The starting design was a 78-residue minibinder against a bacterial thiol-disulfide isomerase, or thioredoxin. All structures and binding outcomes described here were computed rather than measured.

Target sequence: MKKKIMVVLFTAFTVVLSAQTREFSGEALTDVFLTTAGKDITLSEILEANKGKTLFIDIWASWCKDCIESVPKLKTLHEKYEDVTFVFLSLDRSVEGWEKGLAKYELNYGQHYYIKAGWKGSPFCKSIKLDWIPRYLVVNPEGKIELFKAIETDDTQLINTLNQTIQ

Starting binder sequence: QTQQQLQEAELKRQIAENDRQFVEVMRARRDMRRAAANGEVGPEEAAEFERQAEARLDALDAQKAQLLQQLQQVQQQQ

Backbone model:
């Protein structure tokens, strides 16, 4: 067996495994969120409305200390990556808590949605194996997941991914 | 009318208490994960805490789903 052929085959297996995490499941796509205007919207509809844009998704809650501590860094990130659309998905325990959190922490940019089914009930949260917030994902203009998980705004893979999708 | 109003108020109180407990468990899990990352807690103790926290969070969400269903039934029968 030739070592170069084995290395190529190993690399192909690695790429295939990464590609399997690039798709939102059908159950995730049908998950229903709430807009700030109180209207239902599915993940599929959010992605379709943003087709052609790179999305930075932030899963957060107003009760989450790490999420709130990251708000100034998120604003800096938003200012640096002007062509990236920020999408905030809230796991607040109620709509009232979510709305108060948005006002209190002055999250006045990006798109905002409430995860109606909550952490354990959301097919979206299950599909990404959510185990920590804040949780960041990057979605490319075709609606594919380009970064599956980051939990810090200065995560090297997050920054590299954001740089690649702009440039 | 008054009995239904008291039942509705009690269900709302239980939901609020459930939400408070959920946040408390989430914060305790965060604190444990930080302590484990800093070497302040051994990996077996941290893993056991994680299992207990996850089980508690699951129970709290199941309870909330039942409370919301009961609340909806009380509100619709009026």
């Amino acid at each position: 067996m030739k070592k170069k052929i084995m290395v190529v085959l190993f690399t192909a297996f690695t790429v295939v495994l990464s590609a399997q995490t690039r798709e939102f499941s059908g159950e995730a796509l049908t998950d229903v969120f709430l807009t700030t205007a109180g209207k239902d919207i599915t993940l599929s509809e959010i992605l379709e409305a943003n087709k052609g844009k790179t999305l930075f998704i932030d899963i957060w809650a107003s009760w989450c200390k790490d999420c709130i501590e990251s708000v100034p860094k998120l604003k800096t990130l938003h200012e640096k990556y002007e062509d990236v659309t920020f999408v905030f998905l809230s796991l607040d325990r109620s709509v009232e808590g979510w709305e108060k959190g948005l006002a209190k922490y002055e999250l006045n940019y990006g798109q905002h949605y409430y995860i109606k089914a909550g952490w354990k009930g959301s097919p979206f949260c299950k599909s990404i194996k959510l185990d920590w917030i804040p949780r960041y994902l990057v979605v490319n203009p075709e609606g594919k997941i380009e970064l599956f998980k980051a939990i810090e705004t200065d995560d090297t893979q997050l920054i590299n991914t954001l740089n690649q999708t702009i440039q | 009318q008054t009995q239904q109003q008291l039942q509705e108020a009690e269900l709302k109180r239980q939901i609020a208490e459930n939400d408070r407990q959920f946040v408390e468990v989430m914060r305790a899990r965060r604190d444990m994960r930080r302590a484990a990352a800093n070497g302040e807690v051994g990996p077996e103790e941290a893993a056991e805490f994680e299992r207990q926290a996850e089980a508690r969070l699951d129970a709290l969400d199941a309870q909330k789903a039942q409370l919301l269903q009961q609340l909806q039934q009380v509100q619709q029968q009026q």

The binder met the target with two helices. Along the first, Asn18, Asp19 and Phe22 gathered around the target's loop residue Arg93, while Phe22, Val23 and Met26 covered target Trp63, with Met26 also reaching Trp119. Farther along, binder Arg30, Arg33 and Arg34 faced a patch formed by target Asp66, Asp131 and Trp132. The second helix brought Glu54 and Asp58 to target Lys120, and Asp61 and Lys64 to target Arg93. Each variant was made from the best design so far, the incumbent, and compared with it.

## Variant 1: Phe22 to Tyr

Binder Phe22, in the first helix, lay against target Trp63 and Arg93. Its mutation to Tyr was computed to be favorable, and the variant became the incumbent. Tyr22 kept only the Arg93 contact, and binder Asp61 came away from target Lys120. The hydroxyl may suit these polar surroundings, but the contacts do not explain the gain.

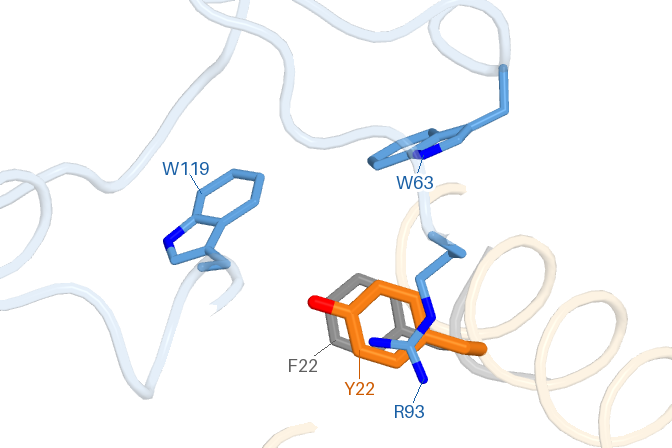
Phe22 to Tyr beside target Trp63, Arg93 and Trp119, with the old side chain gray, the new one orange and target residues blue. Each close-up shows one of several predicted models, with close polar atoms joined by dashes; the discussion ignores those that don't recur across predictions.

## Variant 2: Arg34 to Tyr

Binder Arg34, late in the first helix, formed a salt bridge with target Asp66. Predicted affinity was higher with Tyr, and the mutation was kept. Tyr34 hydrogen-bonded to Asp66 and rested against both it and target Trp132. Covering the tryptophan's broad nonpolar surface probably supplied the advantage.

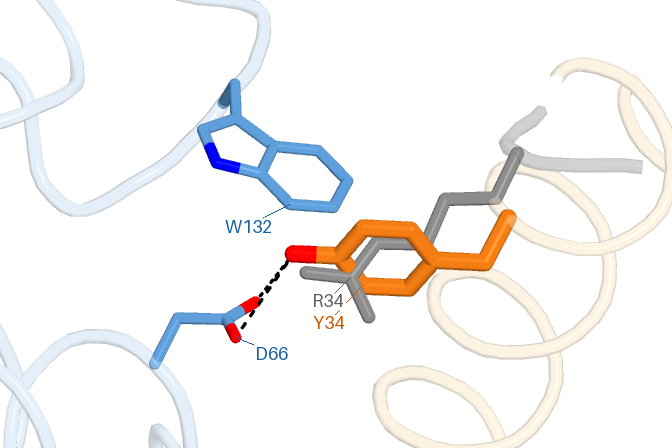
Arg34 to Tyr, with target Asp66 and Trp132.

## Variant 3: Asn18 to Val and Arg27 to Asp

In the binder's first helix, Asn18 hydrogen-bonded to target Arg93, while Arg27, initially bonded to the backbone of target Trp63, now only grazed that residue. The paired mutations were predicted to stabilize the complex, and both were carried forward. Val18 had no lasting target contact, and Asp27 formed a salt bridge with target Lys65. Reversing a positive charge near that lysine plausibly helped, though neither mutation was tested alone.

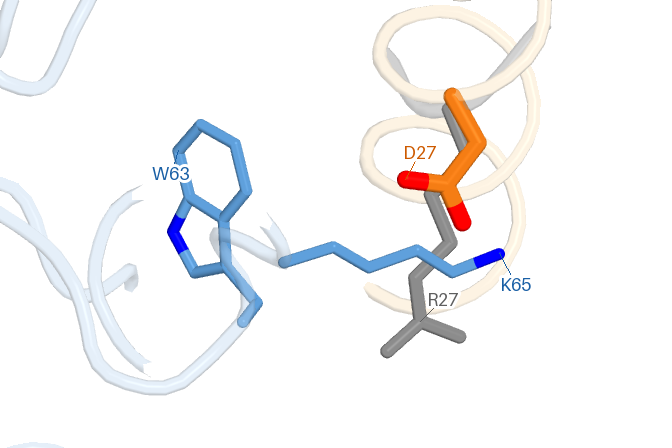
Arg27 to Asp, with target Trp63 and Lys65.

## Variant 4: Tyr22 to Asp and Tyr34 to Lys

Binder Tyr22 leaned on target Arg93, and Tyr34 engaged target Asp66 and Trp132. The predicted effect of replacing both was strongly negative, so the incumbent stood. Asp22 formed a salt bridge with Arg93, and Lys34 paired with Asp66 while touching Trp132. The new charge pairs apparently could not make up for what was removed, although this variant alone could not assign the loss to either position.

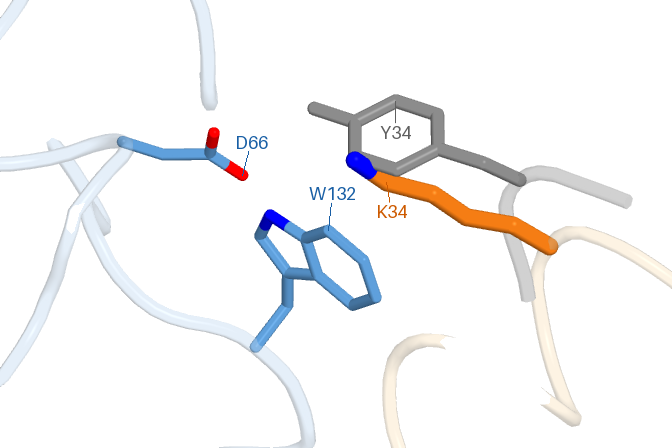
Tyr34 to Lys, with target Asp66 and Trp132.

## Variant 5: Gln3 to Pro

Binder Gln3 sat at the start of the first helix, with no regular partner on the target. Proline left predicted affinity about the same and was not adopted. It too stayed off the interface. Proline usually disrupts helices, but is often tolerated in the first turn, which may explain the indifference.

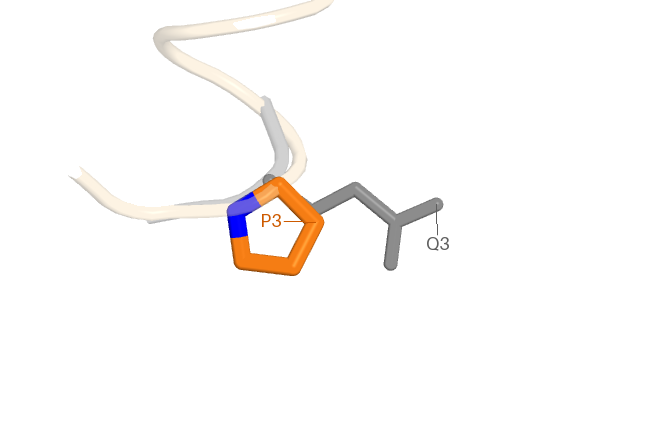
Gln3 to Pro, with no target residue near enough to be drawn.

## Variant 6: Tyr22 to Phe and Tyr34 to Arg

These mutations restored the starting residues where binder Tyr22 met target Arg93 and Tyr34 met target Asp66 and Trp132. Together they were expected to hurt, and the tyrosines stayed. Phe22 still touched Arg93, while Arg34 regained its salt bridge to Asp66 but lost Trp132. This agreed with the earlier single mutations, without showing how the cost was divided.

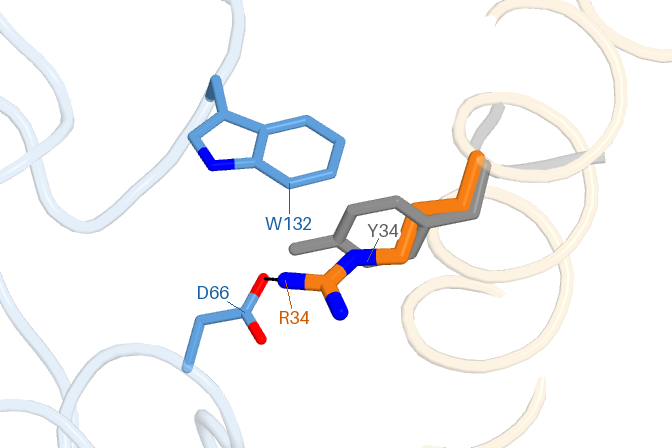
Tyr34 to Arg, with target Asp66 and Trp132.

## Variant 7: Tyr22 to Trp

The ring of binder Tyr22 rested on target Arg93. Enlarging it to Trp was computed to be roughly neutral, and the incumbent was retained. Trp22 reached target Trp63 as well as Arg93, to no evident benefit. The position seemed to accept either aromatic side chain bearing a polar group.

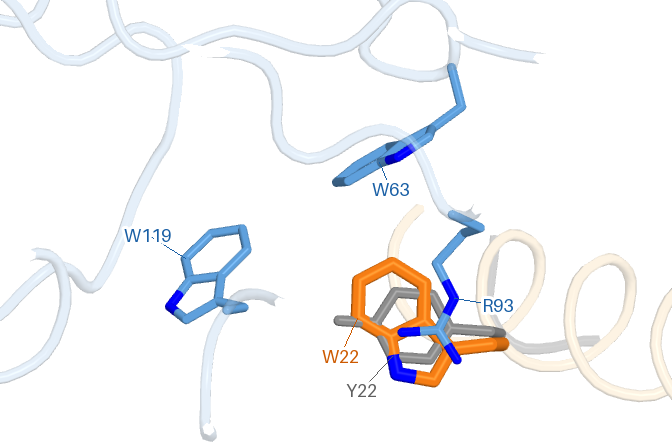
Tyr22 to Trp, with target Trp63, Arg93 and Trp119.

## Variant 8: Glu54 to Asn

Binder Glu54, in the second helix, made a salt bridge with target Lys120. Asn was predicted to destabilize the complex greatly and was rejected. The binder shifted, leaving Asn54 just brushing the target's Arg22, and binder Arg30 no longer lay snugly against target Asp66. The negative charge may have helped hold the whole binder in register.

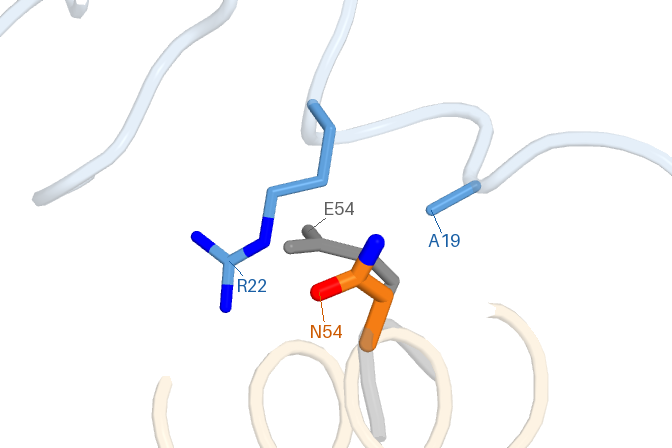
Glu54 to Asn, with target Ala19 and Arg22 and the old binder laid onto the new pose.

## Variant 9: Arg33 to Ala

In the first helix, binder Arg33 hydrogen-bonded to the backbone of target Asp131 and lay against Trp132. Trimming it to Ala had essentially no predicted effect, and Arg was kept. Ala33 preserved the Trp132 contact without the hydrogen bond, suggesting that this bond contributed little.

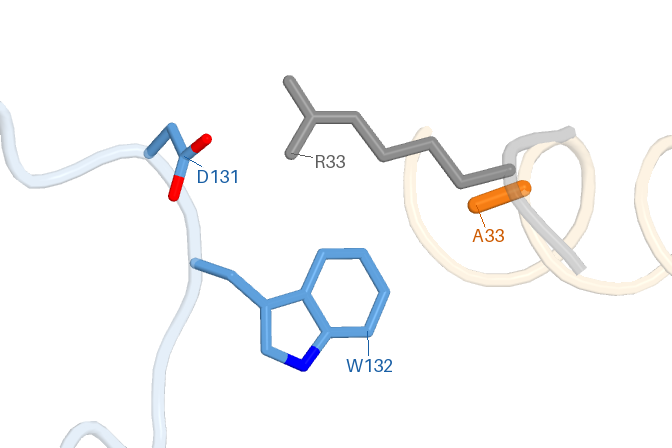
Arg33 to Ala, with target Asp131 and Trp132.

## Variant 10: Glu54 to Asp

This mutation shortened binder Glu54, the salt-bridge partner of target Lys120. It was expected neither to help nor to hurt, so the incumbent remained. Asp54 made only glancing contact with Lys120. Since the similarly sized but neutral Asn had fared so poorly, negative charge here probably mattered more than a close salt bridge.

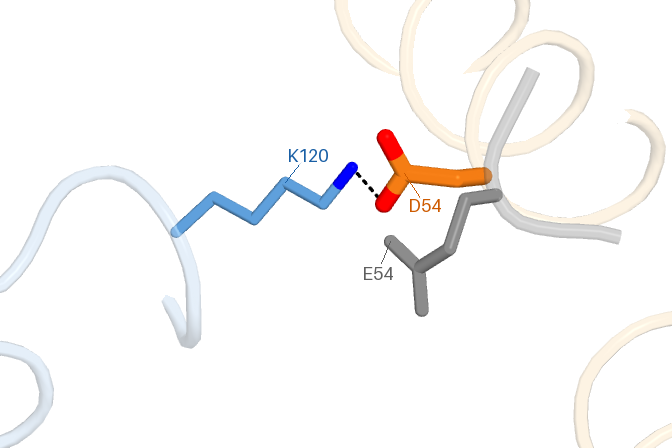
Glu54 to Asp, with target Lys120.

## Variant 11: Asp19 to Ser

Binder Asp19, in the first helix, pressed against target Arg93 and formed a salt bridge with it. With Ser, predicted affinity was far lower, and the variant was dropped. It could not be placed reliably on the target, so its contacts were unknown. A small neutral hydroxyl was presumably a poor substitute for a carboxylate facing the arginine's positive charge.

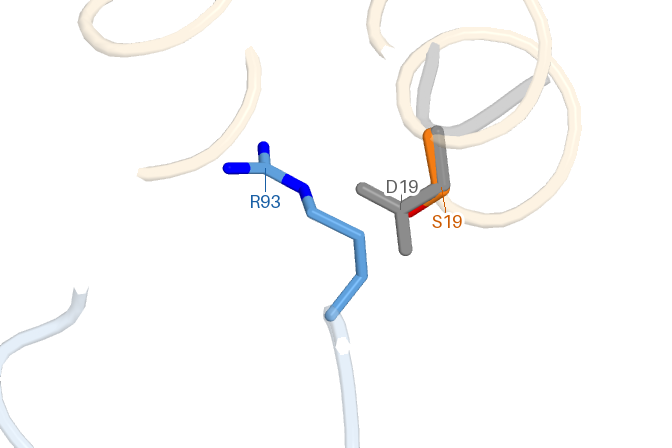
Asp19 to Ser, with target Arg93 and the variant laid onto the incumbent's pose.

## Variant 12: Tyr34 to Lys

Binder Tyr34 hydrogen-bonded to target Asp66 and lay across it and Trp132. Lys alone was computed to be about neutral and was not taken up. It formed a salt bridge with Asp66 and maintained contact with Trp132, probably through its methylene chain. This pointed to Tyr22 to Asp as the likely source of the large loss in variant 4.

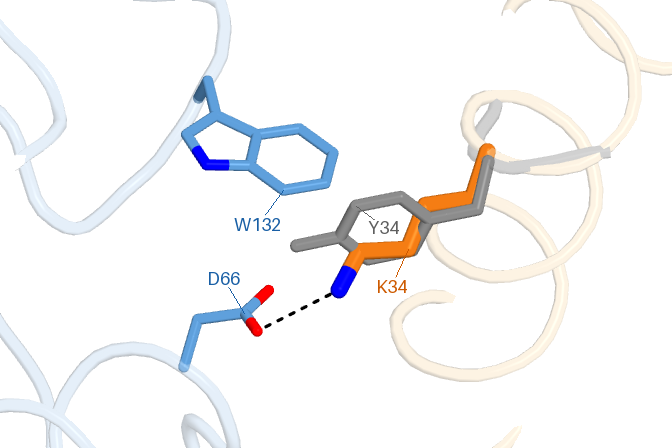
Tyr34 to Lys as a single mutation, with target Asp66 and Trp132.

## Variant 13: Tyr34 to Leu

Here a purely nonpolar side chain replaced binder Tyr34 beside target Asp66 and Trp132. Predicted affinity hardly moved, and Tyr stayed. Leu34 touched Trp132 but gave up Asp66. Tyr, Lys and Leu all reached the tryptophan, whereas the less favorable Arg did not, so that contact seemed to be what counted.

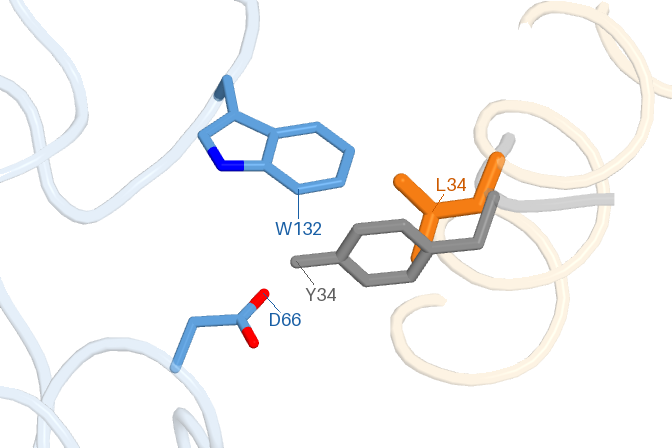
Tyr34 to Leu, with target Asp66 and Trp132.

## Variant 14: Lys64 to Gln

In the second helix, binder Lys64 hydrogen-bonded to the backbone of target Arg93, which brought like charges close together. The predicted effect of Gln was neutral, leaving the incumbent in place. Gln64 kept the hydrogen bond without the charge, and binder Tyr22 gained contact with target Trp63. Any repulsion from the lysine was apparently minor or offset.

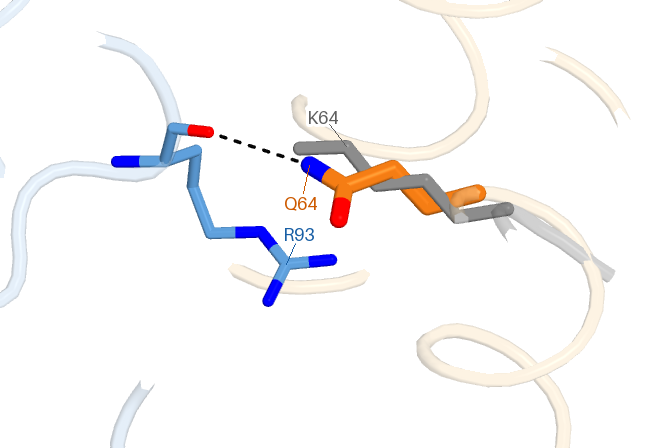
Lys64 to Gln, with target Arg93.

## Variant 15: Asp19 to Gln and Asp61 to Trp

Binder Asp19 and Asp61 formed salt bridges with target Arg93 from the first and second helices, respectively. Replacing them was computed to be highly unfavorable, and neither mutation was kept. No dependable bound arrangement emerged. Loss of negative charge around Arg93 was a likely cause, perhaps compounded by tryptophan's bulk, but the share of Asp61 could not be separated.

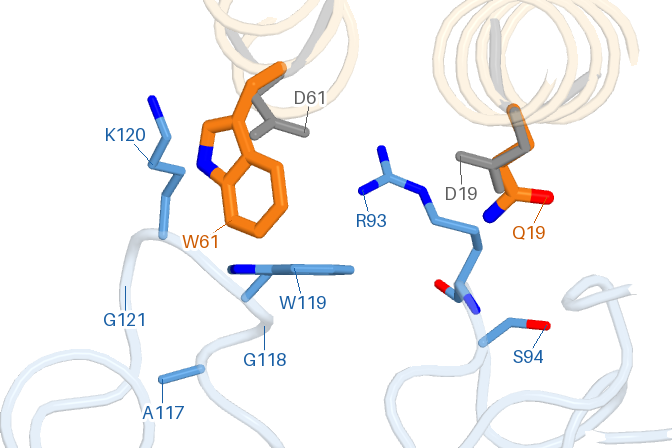
Asp19 to Gln and Asp61 to Trp, laid onto the incumbent's pose, with target residues including Arg93, Trp119 and Lys120.

## Variant 16: Met26 to Gln

Binder Met26, in the first helix, nestled against target Trp63 and Trp119. Gln was expected to hurt severely, so Met was retained. The variant's position on the target was uncertain. Because Gln is close to Met in size, the loss suggested that a polar amide was poorly suited to the nonpolar faces of these tryptophans.

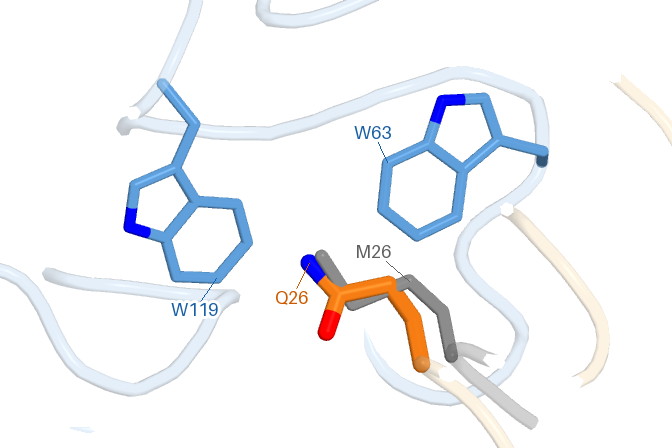
Met26 to Gln, with target Trp63 and Trp119.

## Variant 17: Asp19 to Thr and Tyr22 to Phe

Binder Asp19 and Tyr22 both lay against target Arg93, the aspartate also pairing with its charge. Predicted affinity was much lower for the double mutation, which was discarded. The binder took a different pose in which neither Thr19 nor Phe22 held a consistent target contact. Losing Asp19 plausibly dominated, given the Ser result, though Phe22 may have added to the cost.

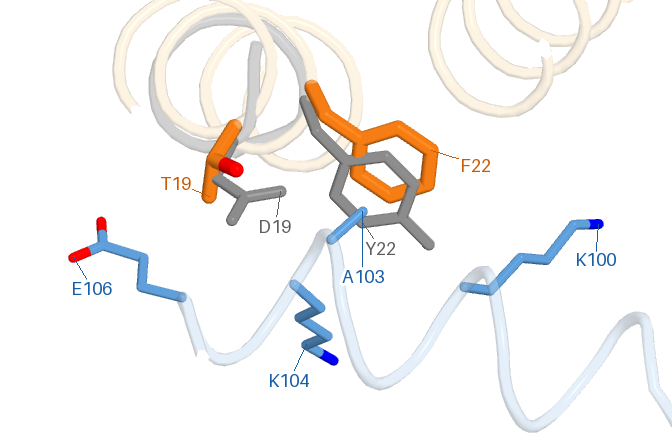
Asp19 to Thr and Tyr22 to Phe, with target Lys100, Ala103, Lys104 and Glu106 and the old binder laid onto the new pose.

## Variant 18: Met26 to Asp

This mutation put a short acid where binder Met26 met target Trp63 and Trp119. It was predicted to destabilize the complex sharply, and the incumbent held. No trustworthy pose was obtained. As with Gln, nonpolar contact was probably lost, here with the added cost of drawing a charge out of water.

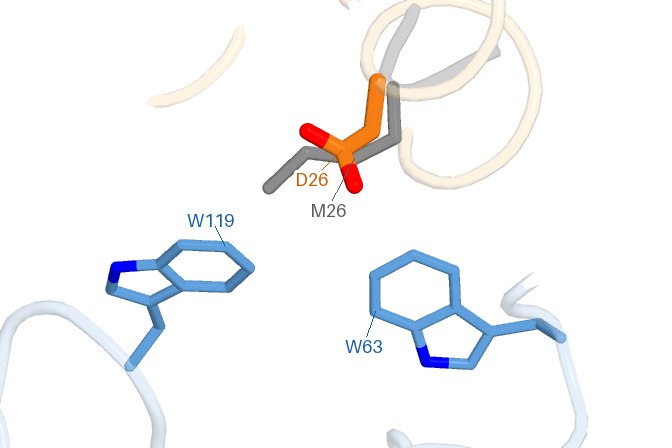
Met26 to Asp, with target Trp63 and Trp119 and the variant laid onto the incumbent's pose.

## The best design

The best design overall was variant 3, which carried Asn18 to Val, Phe22 to Tyr, Arg27 to Asp and Arg34 to Tyr. Its predicted affinity was far higher than that of the start, and its interface was modelled with confidence.

Final binder sequence: QTQQQLQEAELKRQIAEVDRQYVEVMDARRDMRYAAANGEVGPEEAAEFERQAEARLDALDAQKAQLLQQLQQVQQQQ

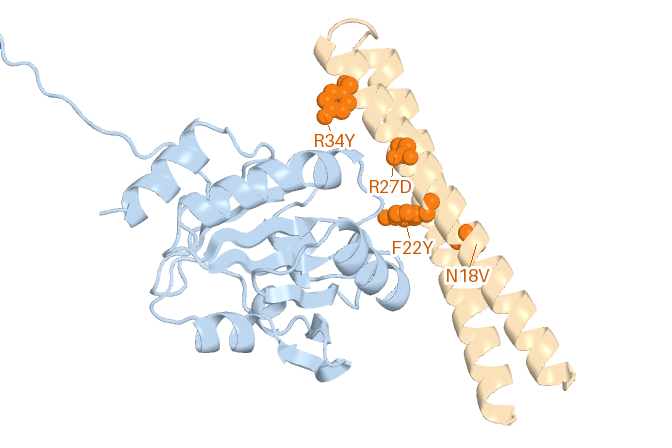
The whole final complex, with the target pale blue, the binder pale orange and side chains that differ from the start as orange spheres.

## What this target wants

The predictions favored a nonpolar center flanked by acids. The clearest requirements on the binder were Met26 against target Trp63 and Trp119, Asp19 against target Arg93, and a negative charge, either Glu or Asp, at position 54 near target Lys120. Binder Val23, Arg30, Asp58 and Asp61 also lined the interface, but were never varied alone.

Binder position 22 did best with Tyr or Trp against target Arg93, and position 34 with a side chain reaching target Trp132, whether Tyr, Lys or Leu. Binder Asp27, facing target Lys65, was favored in combination with Val18. Binder positions 3, 33 and 64 each tolerated the substitution tried.

On the binder, the predictions argued against neutral residues at 19 or 54, polar or charged ones at 26, Arg at 34, and Phe or, probably far more so, Asp at 22. An added salt bridge did not by itself raise predicted affinity, so charge pairing should not come at the expense of the nonpolar contacts.